# Minibinder design against a DUF2605 domain-containing protein

The target was a DUF2605 domain-containing protein from Cyanophyceae, possibly represented here by a single domain. Its binding site was largely helical, with nonpolar side chains interspersed with charged ones.

Target sequence: MNNSELLKQVLDPLLEDYHYWFDRSQELLESGPLEVISAADQSQLLAQVRDAQAELRAAESLYRLSENEVGIDPKLMAKWHRLLMACADLGLKYRQHRYPAE

Starting minibinder, 94 residues: DDAKDFLKQLEKIFKKFLAAREKNGKASKKDLLKILKSIKKVIKEFTDDPDVQDVFEALLSFVANDDDEDDIDRAILSFFRFLYIKVRRKLIKQ

Co-folded model of the target and the binder:
């Protein structure tokens, strides 16, 4: 497997994962006030998610137009992955609040 | 050289994770945490990258506390992919 094919095999599923988490979090953050997060933090996280979704779409367009030759900026990847974990944590806290152990 | 060895170790761990999921249809959360904790030492030896360290610690907490197996699997695979890309880009630049 050449270098470009291996990168695509790893990067494409990762980009799908960012979409998955960001889309789910957007839906949750737009559903109304959440008790597990302050209103200010909720508004900030929603803005970050929306910005990341736009960045992700733009970066994917360039990636595809270059036939997968132009990679994605590592700084953007790090930003998105930190946001992914924040989104995952939000979902966890939401479920734990709604369905507490015992 | 060290980065190439790390990539080989990461690929081996990733294959173990996938094999555990296929063999039984799922690896237990306890087994997943053991796999993740086994690479914590390797990550610390290879990289001081605060993004990698912060994301890894968040992943450990998420896996320890979440009971949604699909979310756990996706978060773990996403982290392995993120780490692979970070390490590979260091190799290409160097």

In the starting model, binder helix 3 lay along the target from Ala78 to Leu92. Helix 4 ran along target residues Leu6 to Arg24 and also reached those from Ile72 to His81. All structures and outcomes here were computational predictions, with no measured affinities behind them. Each trial was compared with the parent sequence, meaning the best design up to that point.

## 1. Y84I and R89I

Together, Y84I and R89I were predicted to stabilize the complex, and both were carried forward. On helix 4, Ile84 kept the tyrosine's contact with target Val10 but not Leu6. Ile89 still touched target Pro74, giving up the arginine's hydrogen bond to the Ile72 backbone. Binder Glu11 and Phe14 also gained contact with target Met1. Compact nonpolar side chains may have suited this surface, though neither mutation was tested alone.

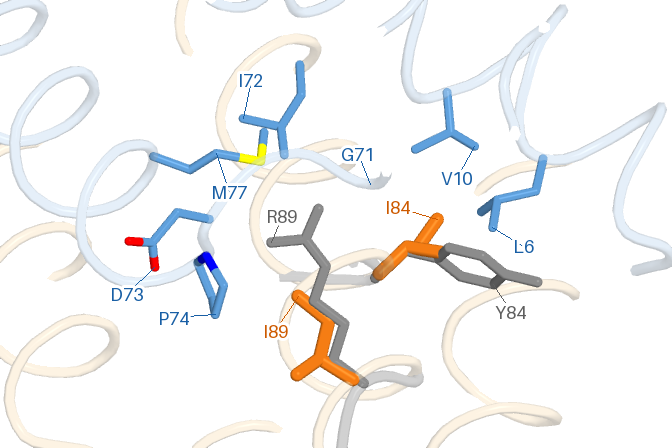
Y84I and R89I near target Leu6, Val10, Ile72 and Pro74, with old side chains gray, new ones orange and target residues blue. Throughout, dashed lines are the polar contacts of just the one model drawn; some don't hold up in repeat predictions, and the text doesn't count them.

## 2. D54E and R81I

The D54E and R81I variant was expected to be a far weaker binder and was dropped. In the parent sequence, Asp54 on helix 3 formed a salt bridge with target Arg82. Binder Arg81 paired with target Asp17 while lying across Val10, Pro13 and Leu14. Isoleucine could not supply that charge, a plausible cost, but the variant could not be placed reliably on the target.

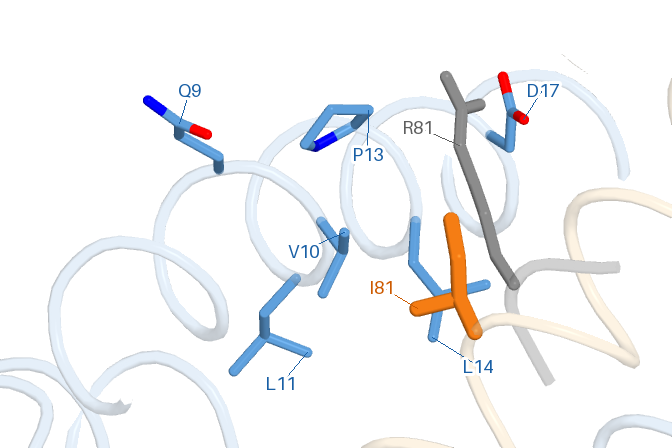
R81I beside target Val10, Pro13, Leu14 and Asp17.

## 3. E11R and R81A

E11R with R81A was predicted to destabilize the complex greatly, so the parent sequence stayed. Glu11 on helix 1 had hydrogen-bonded to the backbone of target Met1, and arginine reversed its charge. Alanine removed both the charge and the reach of binder Arg81. The new contacts were uncertain, but this and trial 2 suggested that Arg81 mattered.

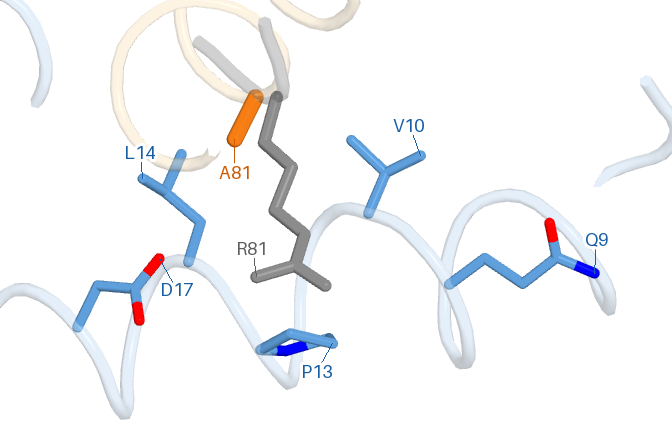
R81A laid onto the earlier design's pose, near target Val10, Pro13, Leu14 and Asp17.

## 4. K15E and L59Q

A much weaker binder was expected from K15E and L59Q, and neither was kept. On helix 3, Gln59 still touched target Met85, but its polar amide was probably a poorer partner for methionine than leucine had been. Lys15 on helix 1 had only grazed target Met1. Glu15 made no lasting contact, and binder Glu11 and Phe14 also lost Met1.

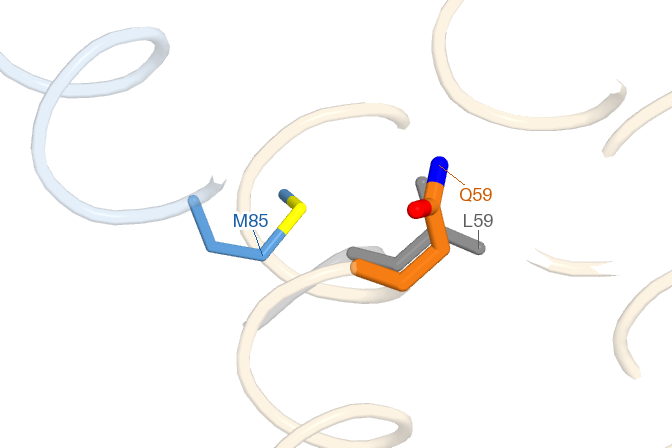
L59Q next to target Met85.

## 5. V55I and R88L

With V55I and R88L, the design was expected to be a stronger binder, and it became the parent sequence. Ile55 on helix 3 retained the valine's contacts with target His81 and Arg82. On helix 4, Arg88 had touched target Met1 and Leu6, whereas Leu88 rested against Asn3, Leu6 and Leu7, plausibly a better hydrophobic match. Helix 1 lost its Met1 contacts, while binder Asp51 gained a salt bridge to target Lys75 and binder Ile85 reached Leu7. Either mutation could have contributed.

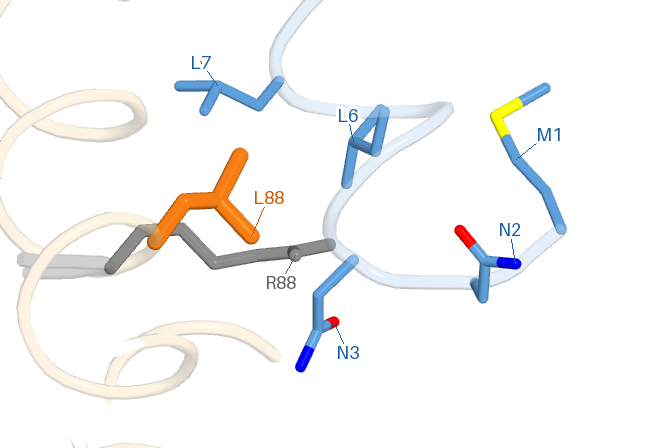
R88L among target Met1, Asn3, Leu6 and Leu7.

## 6. K4E and S78A

K4E and S78A left predicted stability about the same and were not adopted. Binder position 4 had no persistent target contact with either side chain. On helix 4, Ala78 stayed against target Asp17 without the serine's hydrogen bond, suggesting that the bond was dispensable.

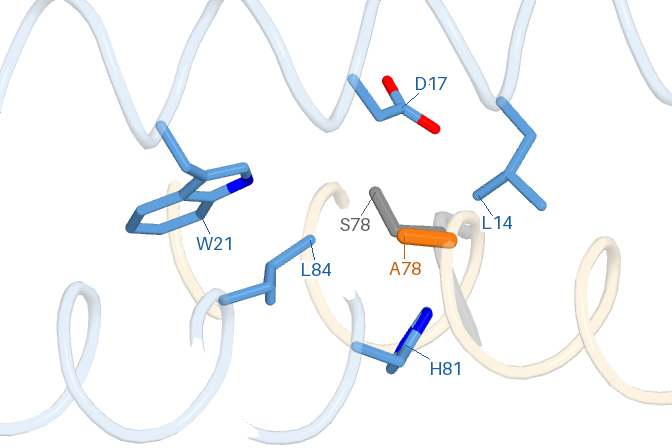
S78A near target Leu14, Asp17 and His81.

## 7. D51N and L88M

The pair D51N and L88M was predicted to destabilize the complex and was discarded. On helix 3, neutral Asn51 traded salt bridges with target Lys75 and Arg82 for a hydrogen bond to Arg82. Binder Met88 kept target Leu6 and Leu7 but lost Asn3, and binder Ile85 and Ile92 lost Leu7. Lost charge pairing, looser packing or both may have been responsible.

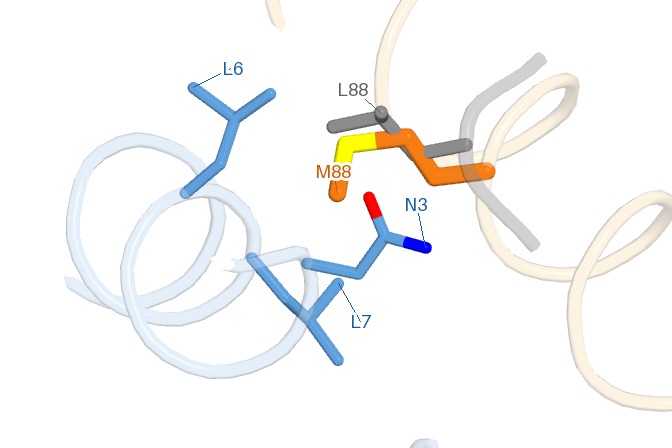
L88M beside target Asn3, Leu6 and Leu7.

## 8. D51E and D66L

D51E and D66L were expected to give a far weaker binder and were rejected. Binder Glu51 preserved the salt bridges to target Lys75 and Arg82, but neighboring Asp54 lost its own to Arg82. In the binder loop, Leu66 still touched target Leu92 but could not replace the aspartate's salt bridge to Arg95. These lost charge pairs offered a likely explanation.

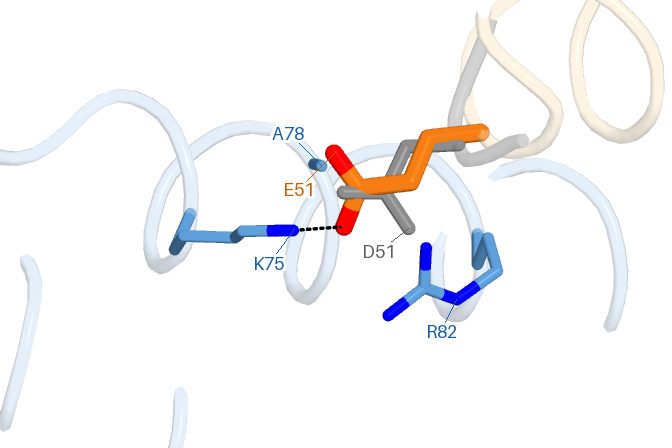
D51E with target Lys75, Ala78 and Arg82.

## 9. L7T and I89W

Introducing L7T and I89W was predicted to destabilize the complex, leaving the parent sequence in place. Binder Leu7 on helix 1 had only brushed target Asn3, and threonine made no steady contact. Binder Trp89 kept target Pro74 and added Gly71. The contacts did not explain the result.

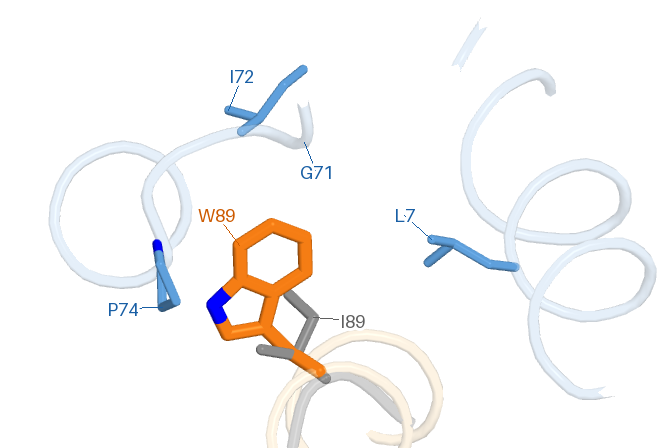
I89W near target Gly71, Ile72 and Pro74.

## 10. S78Y and I89M

S78Y and I89M were predicted to destabilize the complex severely and were not retained. Binder Tyr78 lost the serine's hydrogen bond to target Asp17, formed one to His81, and reached Leu14, Tyr18 and Leu84. Binder Met89 touched target Met77 as well as Pro74. However, binder Asp51 lost target Lys75 and Ala78, and Asp54 lost its packing against Arg82. The added bulk may have shifted helix 3, outweighing the new contacts.

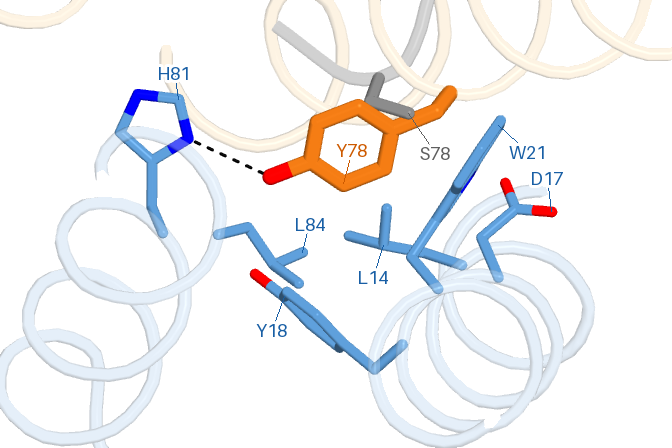
S78Y among target Leu14, Asp17, Tyr18, His81 and Leu84.

## 11. E11P and F82Q

The variant carrying E11P and F82Q was expected to be a much weaker binder and was set aside. Phe82 on helix 4 had covered target Met77, Ala78 and His81, while glutamine reached only His81. Binder Glu11 had scarcely touched target Leu6, and proline made no lasting contact. Lost aromatic packing was a plausible cause, although proline could also have disrupted helix 1.

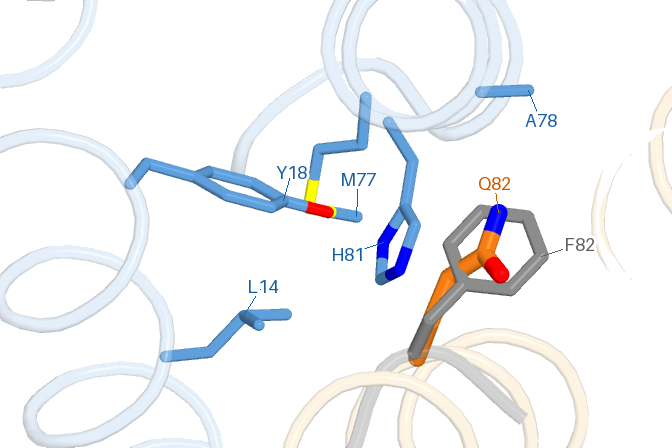
F82Q beside target Met77, Ala78 and His81.

## 12. L59A and F82I

Strong destabilization was predicted for L59A with F82I, and both were dropped. Binder Leu59 had rested on target Met85, and Phe82 on target Met77, Ala78 and His81. Shrinking both may have left the interface underfilled, but no dependable binding geometry emerged to confirm this.

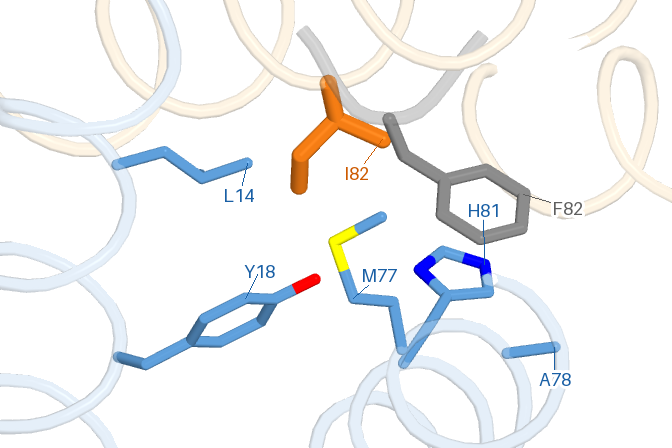
F82I near target Met77, Ala78 and His81.

## 13. S78N and F79N

S78N and F79N were expected to make a far weaker binder, so neither was adopted. Binder Asn78 touched target Asp17 without the serine's hydrogen bond. Next to it, Asn79 hydrogen-bonded to target His81, which phenylalanine had hardly reached. Binder Leu59 lost target Met85, and binder Asp51 lost its bridge to Lys75. Phe79 may therefore have supported the binder's own helix packing.

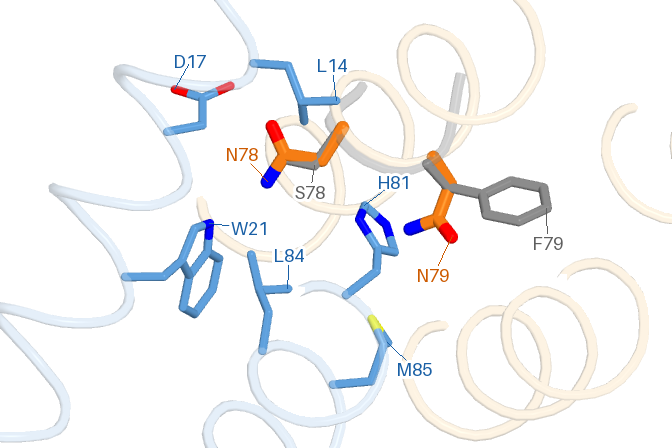
S78N and F79N with target Asp17, His81 and Met85.

## 14. A58D and D68S

Predicted binding was essentially unchanged by A58D and D68S, and the parent sequence was retained. Asp58 on helix 3 lay against target Met85 as alanine had, and binder loop position 68 remained only marginally in touch with target Arg95. Both positions appeared to tolerate these changes.

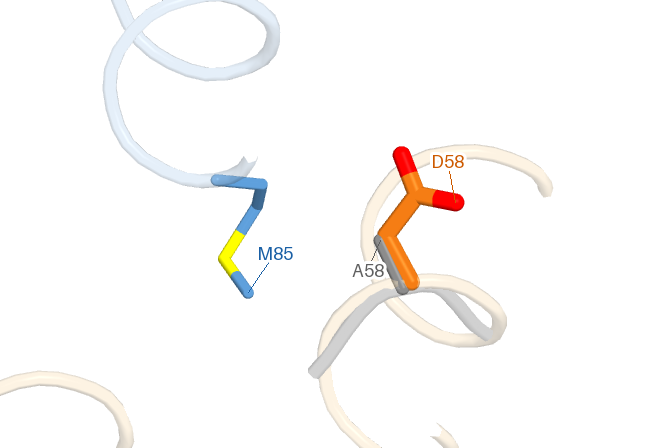
A58D next to target Met85.

## 15. D71R and F79N

Combining D71R with F79N was predicted to destabilize the complex greatly, and the variant was rejected. Asp71 on helix 4 had formed salt bridges with target Arg24 and Arg95. Arginine lost both and put a positive charge close to Arg95. Binder Asn79 again hydrogen-bonded to target His81, while binder Leu59 and Phe62 lost Met85. Repulsion probably hurt, but F79N was shared with trial 13 and could also have explained the decline.

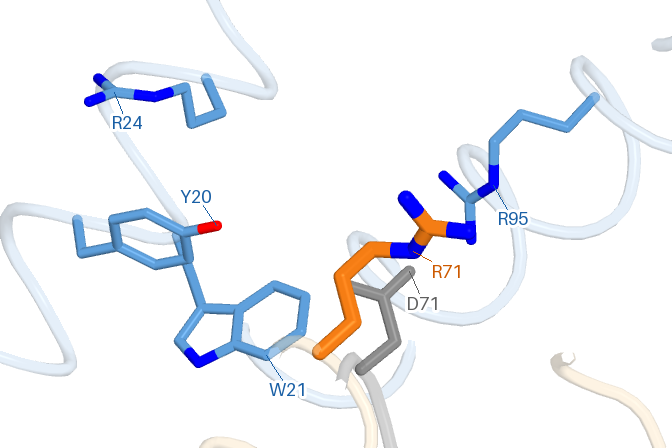
D71R near target Trp21, Arg24 and Arg95.

## 16. D51W and F62N

A weaker binder was expected from D51W and F62N, which were not kept. Binder Trp51 lay against target Ala78, Lys79 and Arg82 but lacked the aspartate's salt bridges. Further along helix 3, Asn62 kept target Met85 and lost the phenylalanine's contacts with Ala88 and Leu92. A new salt bridge from binder Asp68 to target Arg95 apparently did not compensate.

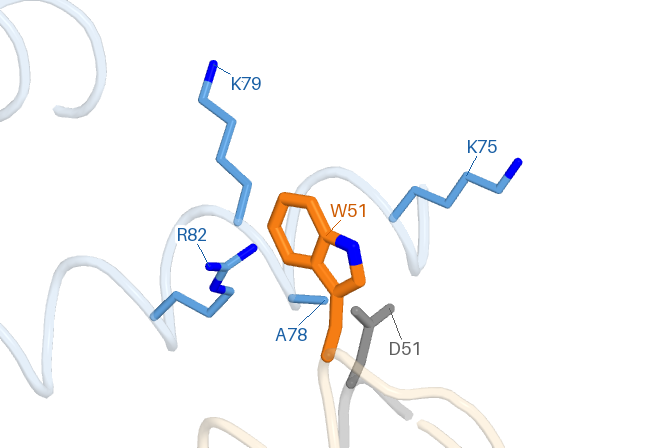
D51W beside target Lys75, Ala78, Lys79 and Arg82.

## The final design

The best design came from trial 5 and carried V55I, Y84I, R88L and R89I. It was expected to be a far stronger binder than the starting design, and its interface was modelled with confidence.

Final sequence: DDAKDFLKQLEKIFKKFLAAREKNGKASKKDLLKILKSIKKVIKEFTDDPDVQDIFEALLSFVANDDDEDDIDRAILSFFRFLIIKVLIKLIKQ

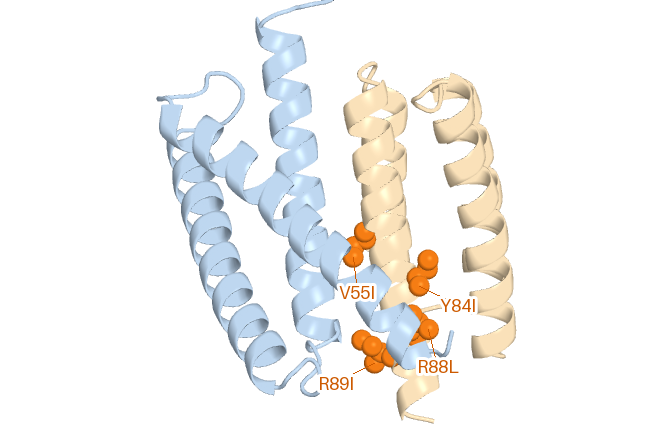
The final complex, with the target pale blue, the binder pale orange and side chains that differ from the start as orange spheres.

## What the predictions favored

The predictions favored aliphatic side chains toward the end of helix 4, where Ile84, Ile85, Leu88 and Ile89 collectively covered target Leu6, Leu7, Val10 and Pro74. They also favored hydrophobic Ile55, Leu59, Phe62 and Phe82 against the target helix from Met77 to Leu92.

Around this packing, the preferred charges complemented the target: binder Asp51 and Asp54 at the Lys75 and Arg82 patch, binder Asp66 and Asp71 at the Arg24 and Arg95 patch, and binder Arg81 opposite Asp17. Binder position 78 suited a small residue, serine or alanine.

Because mutations came in pairs, individual effects remained inferences. With that limit, the predictions argued against removing or reversing those charges, making binder positions 59, 62, 79 or 82 polar, shrinking 59 and 82, or adding bulky aromatics at 78 or 89, even where they made extra contacts.